Side-chain changes in a minibinder designed against a bacterial ABC transporter

Target sequence: MLRASSLSRSYNIGVSRLSVLRELNLNIKRQEKLFLRGASGAGKSTLLYTLAGLERPDSGSVEIDGKSLYALSHTEQTKFRNTKIGYVFQNYFLLPDLNAVENVVIPSLISGSKDNKERAIEILTKVGLGNRLRHRPSELSGGEQQRVAIARALINDPEIVFADEPTGNLDSSTGGELIETLMKLVDENKKTLIVVTHDAKLAELGDRELLLADGRIMD

Starting 93-residue binder: SKEEFREIAINVYENFLEQVPVKILKGLFDEAIEDIRELREELSDSEEVVELADALIKIIEEYREKGASNEEILKEFMKKLREYFMKLLEEYR

Here is the predicted structure of the unmutated complex.
Amino acid sequence: MLRASSLSRSYNIGVSRLSVLRELNLNIKRQEKLFLRGASGAGKSTLLYTLAGLERPDSGSVEIDGKSLYALSHTEQTKFRNTKIGYVFQNYFLLPDLNAVENVVIPSLISGSKDNKERAIEILTKVGLGNRLRHRPSELSGGEQQRVAIARALINDPEIVFADEPTGNLDSSTGGELIETLMKLVDENKKTLIVVTHDAKLAELGDRELLLADGRIMD
Amino acid sequence: SKEEFREIAINVYENFLEQVPVKILKGLFDEAIEDIRELREELSDSEEVVELADALIKIIEEYREKGASNEEILKEFMKKLREYFMKLLEEYR
Repeated sequence: MLRASSLSRSYNIGVSRLSVLRELNLNIKRQEKLFLRGASGAGKSTLLYTLAGLERPDSGSVEIDGKSLYALSHTEQTKFRNTKIGYVFQNYFLLPDLNAVENVVIPSLISGSKDNKERAIEILTKVGLGNRLRHRPSELSGGEQQRVAIARALINDPEIVFADEPTGNLDSSTGGELIETLMKLVDENKKTLIVVTHDAKLAELGDRELLLADGRIMD
Repeated sequence: SKEEFREIAINVYENFLEQVPVKILKGLFDEAIEDIRELREELSDSEEVVELADALIKIIEEYREKGASNEEILKEFMKKLREYFMKLLEEYR
């Protein structure tokens, strides 16, 4: 499914350069539910976004479904992300004043798919929001907003879903229910999932748990 | 044409709603602005994209200068993007 080869990434901070990823290698199998854990500042989000095509590495490569992602043209990368990759962000990134259905359909509308509203309603119902279809983000709890974000991530039937601290803004009970819903939907569609989390209990739910430390995957 | 419109909309969505907000929250403002400039240049024949990109850069720069938090900057960024996507949705209502 995914192969990352010798990924390196550094940032300039003031007059210093901070190395965040250090020739990192990673393979992810199709249908695997992988949890990535590590201390704050260990590079978890940087790794996730580099794997997901959102943050180009300084060197190395990412291959998803046989495609070398950062070797594609910008237009091809954009289309690949829209059709093959789903994202769940800690901060939801829902468009304000658009209701749940409207937020979910946008990635599908712009790809030119048909029957987008019916599919959005179906997925929103599966995430438990069948009675919240016309609610705006300001009318939804954090857990409900994240369930809208999960539905949005799934609307284009992606091959792989990346989730960055999907429960980070939620209490443990609400977060536990949300992650179970996400994993169930991903598993039912036979898709691949990568989750970044600080929560060791959540990391035990996956097929594999990896620890990131000092820009490297630890054994 | 509808194909050209969709191509522009895909780029706005995938870059301004997913890629750039991540960098704003991480405080990587120079990288965020550069991403917006790259798309602006790539789609420079679209007045709509040029105007949106310039407005988004201005939001990042002005609120950063005011000492706004990363979350405040993202909030204003998202409000501006909402205007673009509300117009898109009018065609499908």

The site spanned target helices bearing Thr78, Asn82 and Ile106, strands bearing Tyr87 and Phe89, and a loop including Phe93 through Leu98. The binder faced it mainly with helices 1 and 4. Every structure and outcome here was computed rather than measured. Each step mutated the reference, meaning the best design so far; mutated residues are always the binder's, and their partners the target's.

1. Q19M and R82K replaced a glutamine against target Leu54 and an arginine that lay against Pro96 and formed a salt bridge with Asp97. Relative to the starting design, the variant was predicted to bind better, and it became the reference. Both new residues kept those contacts. Methionine may suit the nonpolar Leu54 better, although neither mutation was tested alone.

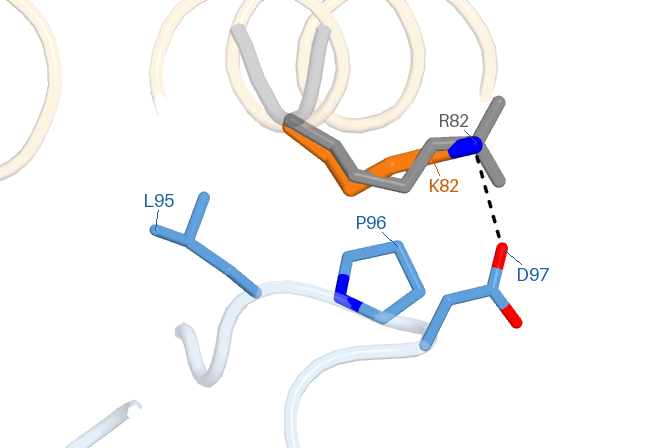
R82K beside target Leu95, Pro96 and Asp97, with the old side chain gray, the new one orange and target residues blue. These views use one predicted model apiece and draw its polar contacts as dashes; the text goes by what most predictions agree on, which may be fewer bonds.

2. M19F and K82Y put aromatic rings at the same positions, which touched target Leu54, Pro96 and Asp97. Predicted affinity fell sharply, and the reference stood. Phe19 still met Leu54, while Tyr82 lay against Leu95 and Pro96 without the salt bridge. Leaving Asp97 without its positive partner was a plausible cost.

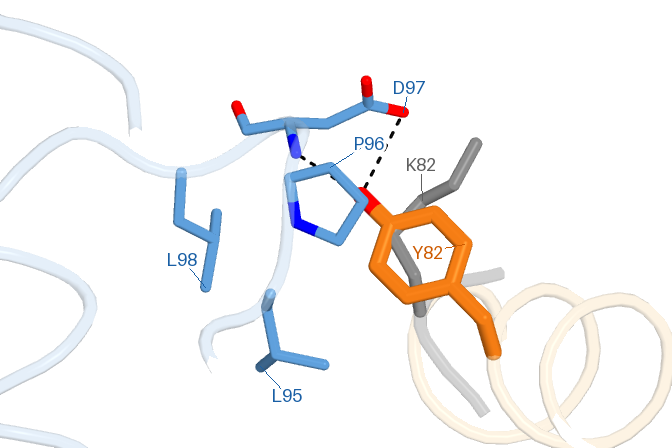
K82Y with target Leu95, Pro96, Asp97 and Leu98.

3. I10E altered a residue contacting target Asn82, Pro107 and Ile110, and L25I one contacting Asn91 and Phe93. The computed verdict was detrimental, and both were dropped. Glu10 shifted toward Thr78 and Lys79, keeping Ile110, while Ile25 lost Phe93. A charge beside nonpolar Ile110 and the lost aromatic contact may both have mattered.

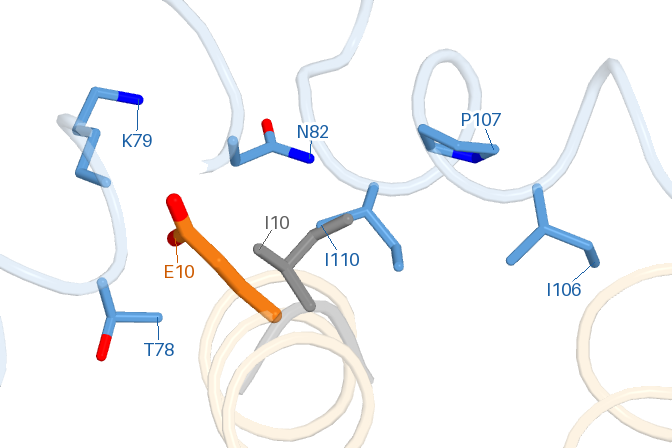
I10E with target Thr78, Lys79, Asn82, Pro107 and Ile110.

4. L39W and L89F enlarged a leucine that grazed target His74 and another that rested on Leu98, Glu102 and Leu109. Against the reference, the variant was expected to bind far worse and was discarded. Trp39 reached His74, and Phe89 of the binder exchanged Leu109 for Val105 and Ile106. These contacts did not explain the decline.

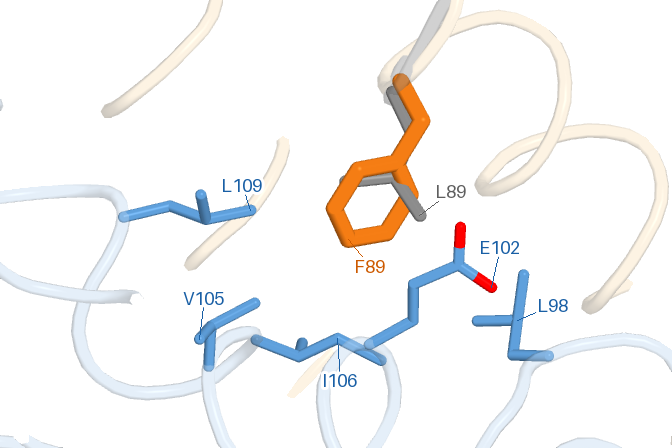
L89F among target Leu98, Glu102, Val105, Ile106 and Leu109.

5. E14Q neutralized a glutamate that touched target Thr78, formed a salt bridge with Arg81 and hydrogen-bonded to Asn82; V20I changed a residue without a steady partner. Modelled affinity diminished greatly, so the reference remained. Gln14 stayed against Thr78 and Asn82 but made neither polar bond. Since Ile20 also lacked a partner, those lost bonds were the likelier cause.

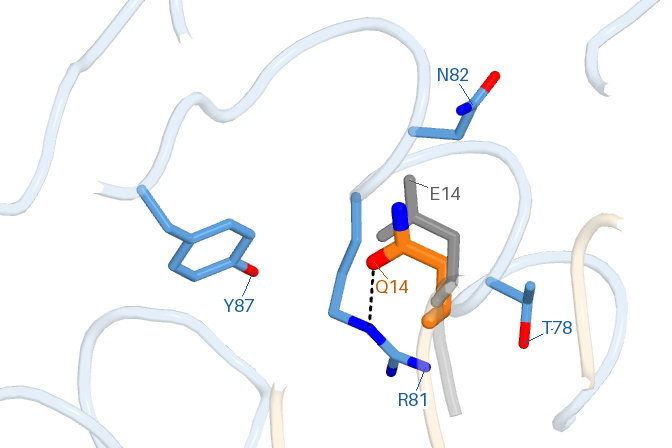
E14Q near target Thr78, Arg81 and Asn82.

6. N15P replaced an asparagine hydrogen-bonded to target His74, Thr78 and Arg81, and E18S shortened a glutamate lying against target Phe89. The pair was predicted to be detrimental and was not kept. Pro15 only brushed Arg81, and Ser18 touched Leu54 instead. Proline cannot supply those hydrogen bonds and may also have distorted helix 1.

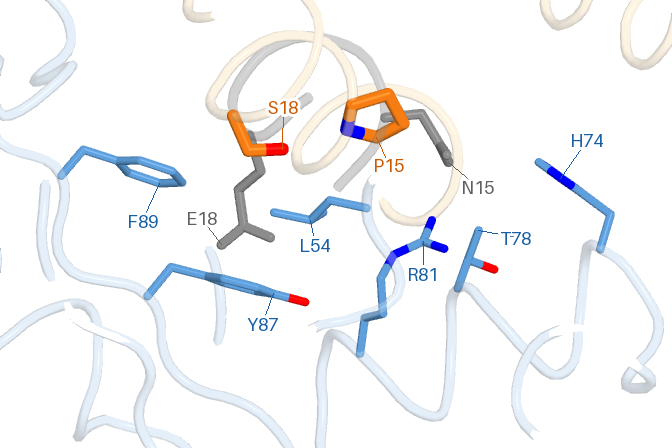
N15P and E18S with target Leu54, His74, Thr78, Arg81 and Phe89.

7. N11M and K26R changed two loosely engaged residues, the first near target Thr78 and the second near Ser45 and Tyr49. Compared with the reference, the variant was predicted to bind better and took its place. Met11 settled against Thr75 and Thr78, while Arg26 hydrogen-bonded to Tyr11 and Thr46 and paired with Glu55. Either could have helped: methionine can cover threonine methyl groups, and arginine can serve several acceptors at once.

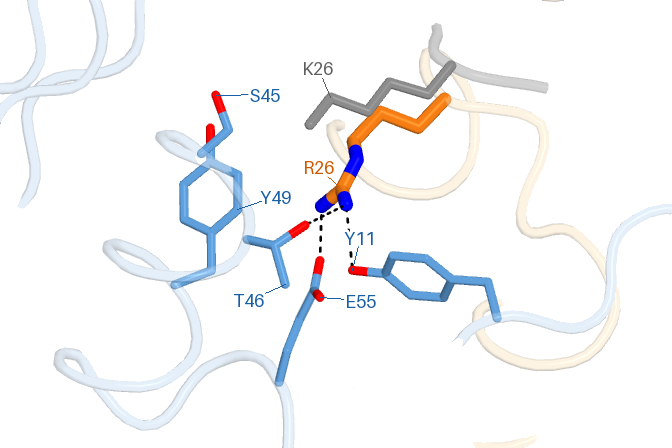
K26R with target Tyr11, Ser45, Thr46, Tyr49 and Glu55.

8. A9W enlarged an alanine with no steady target contact, and M11Y replaced the methionine on target Thr75 and Thr78. Computed affinity dropped steeply, and neither was retained. Trp9 found no partner, and the new tyrosine touched the same threonines. Elsewhere, binder Glu14 lost a backbone hydrogen bond with Arg81, so the added bulk may have disturbed the fit.

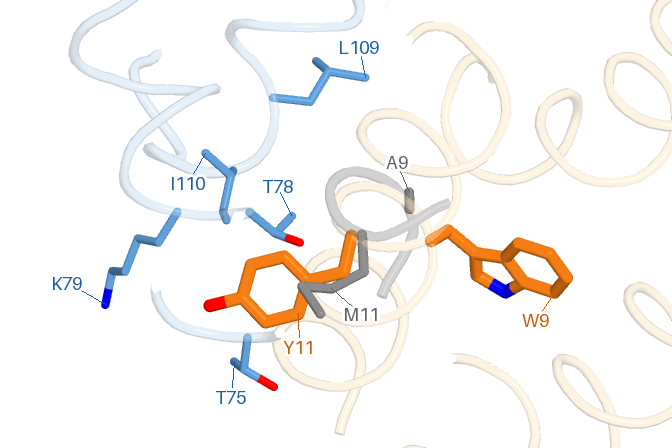
A9W and M11Y near target Thr75, Thr78, Leu109 and Ile110.

9. N15D, E18D and F85L changed residues that respectively hydrogen-bonded to target His74, Thr78 and Arg81, touched Tyr87, and contacted Leu95 and Ile106. The modelled effect was strongly detrimental, leaving the reference unchanged. Asp15 kept the His74 and Thr78 bonds and formed a salt bridge with Arg81, and Asp18 added target Phe89. Leu85, however, no longer reached Ile106, a nonpolar contact whose loss may have outweighed these gains.

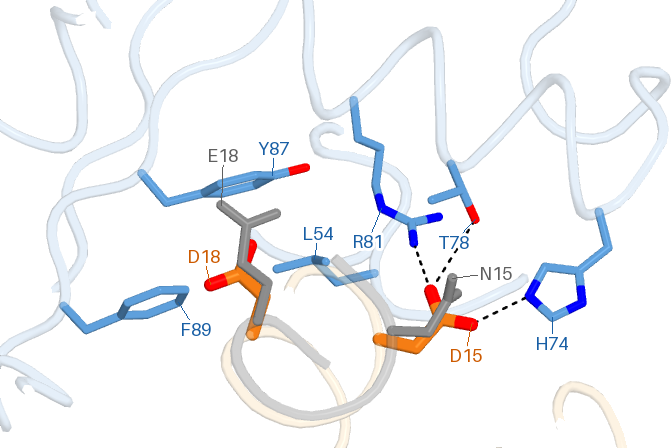
N15D and E18D with target His74, Thr78, Arg81, Tyr87 and Phe89.

10. I10W replaced the isoleucine against target Asn82, Pro107, Leu109 and Ile110; Y13W replaced a tyrosine that touched Ile106 and Pro107 and hydrogen-bonded to Arg152. The variant was expected to bind far worse than the reference and was set aside. Trp10 gave up Pro107 and Leu109 for Thr78 and Lys79, and Trp13 gained Ile110 but lost Arg152. The paired indoles were perhaps too bulky here.

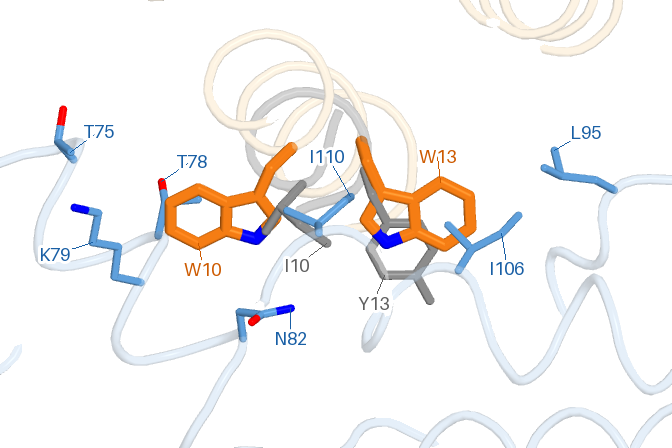
I10W and Y13W with target Thr78, Lys79, Asn82, Ile106 and Ile110.

11. M11A and M19G trimmed the methionines on target Thr75 and Thr78 and on Leu54 and Arg81, while L89F enlarged the leucine on Leu98 and Glu102. Predicted affinity was much reduced, and the reference held. Ala11 and Gly19 scarcely reached the target, whereas the phenylalanine added Val105 and Ile106. Lost nonpolar coverage, and glycine's tendency to loosen helices, probably contributed.

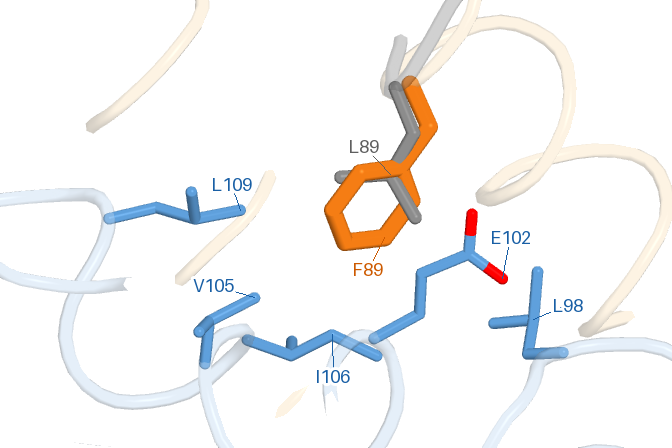
L89F beside target Leu98, Glu102, Val105 and Ile106.

12. E14R reversed the charge of a residue hydrogen-bonded to target Arg81 and Asn82; P21M and L89N replaced residues against Phe93 and against Leu98 and Glu102. The computed verdict was severely detrimental, and none was adopted. Arg14 bonded to Asn82 but not Arg81, Met21 kept Phe93, and Asn89 had no steady partner. A positive charge near Arg81 and the uncovering of Leu98 were both plausible penalties.

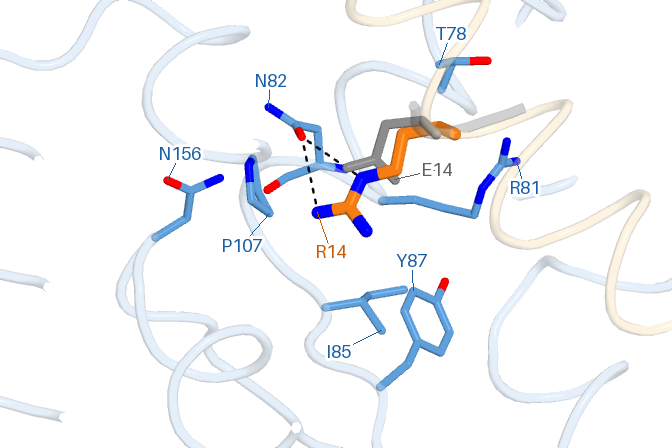
E14R with target Thr78, Arg81, Asn82 and Tyr87.

13. L17A shortened a leucine on target Leu95, E38K reversed a charge beside His74, and M78F replaced a methionine on Phe93 and Leu95. Relative to the reference, the variant was predicted to bind better, and all three mutations were carried forward. Phe78 extended its contacts to Pro96, Ala17 only grazed Phe93, and Lys38 stayed against His74. The smaller alanine may have made room for a ring well suited to this nonpolar loop.

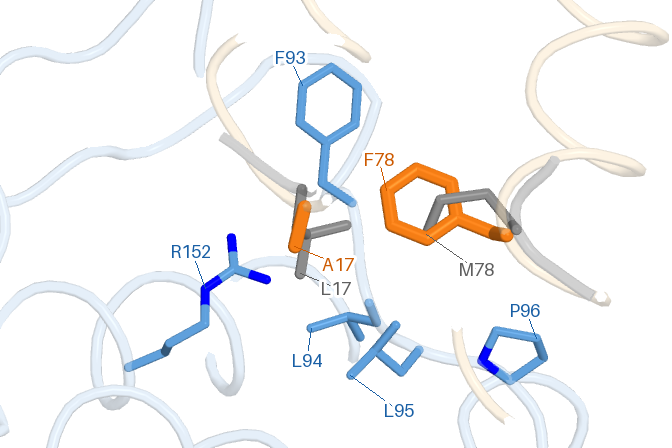
M78F and L17A with target Phe93, Leu94, Leu95 and Pro96.

14. E18I replaced the glutamate against target Tyr87 and Phe89, and P21M the proline against Phe93. Modelled affinity declined markedly, so the reference was kept. Ile18 added Leu54 and Met21 added target Phe89, which did not account for the result. Binder Leu81 and Lys82 both lost Leu95, hinting at a shift in helix 4.

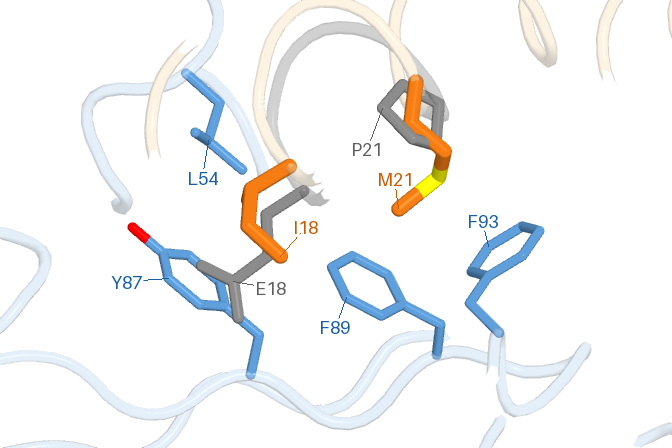
E18I and P21M with target Leu54, Tyr87, Phe89 and Phe93.

15. E14Q, F78M and L89F altered the glutamate hydrogen-bonded to target Asn82, the ring on Phe93, Leu95 and Pro96, and the leucine on Leu98, Glu102 and Ile106. The combination was predicted to be detrimental and was rejected. Gln14 lost the hydrogen bond, Met78 lost Pro96, and the new phenylalanine added Val105. The two losses probably outweighed that gain.

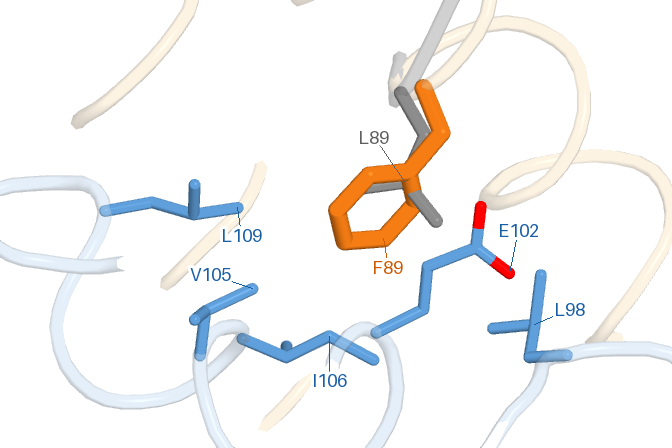
L89F against target Leu98, Glu102, Val105 and Ile106.

The best design overall came from step 13 and carried N11M, L17A, Q19M, K26R, E38K, M78F and R82K. Its interface was modelled with confidence, and it was predicted to bind far better than the starting design.

Final sequence: SKEEFREIAIMVYENFAEMVPVKILRGLFDEAIEDIRKLREELSDSEEVVELADALIKIIEEYREKGASNEEILKEFFKKLKEYFMKLLEEYR

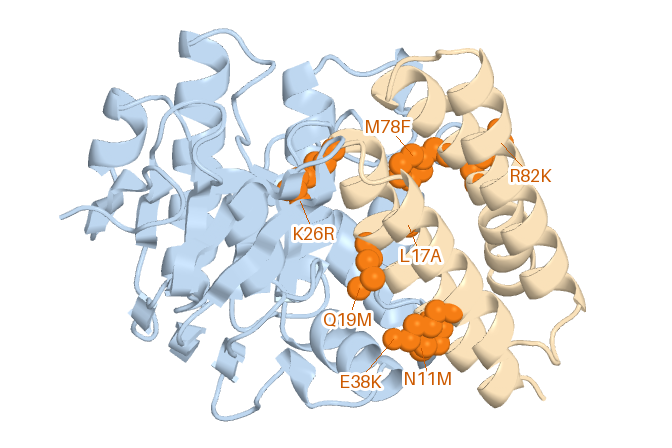
The final complex, with the target pale blue, the binder pale orange and side chains that differ from the start shown as orange spheres.

Because mutations always came in groups, preferences at single positions remain inferences. The predictions favored nonpolar coverage of the target's Phe93–Leu98 loop and the surface around Ile106 and Ile110, supplied by binder Ile10, Tyr13, Leu25, Phe78, Phe85 and Leu89, with a small residue at 17 accompanying Phe78. Flexible methionines at binder positions 11 and 19 suited the target's Thr75 and Thr78 and its Leu54.

They also favored matched polar partners: binder Glu14 for target Asn82, Asn15 for His74 and Thr78, Arg26 for Tyr11, Thr46 and Glu55, and a positive residue at 82 for Asp97. Every variant that replaced binder Glu14, Asn15, Glu18, Pro21 or Leu89 fared worse in the models. The predictions likewise argued against stripping the methionines to alanine or glycine, and against extra aromatic bulk at binder positions 9, 10, 11, 13, 19, 39, 82 and 89, even where it reached more of the target.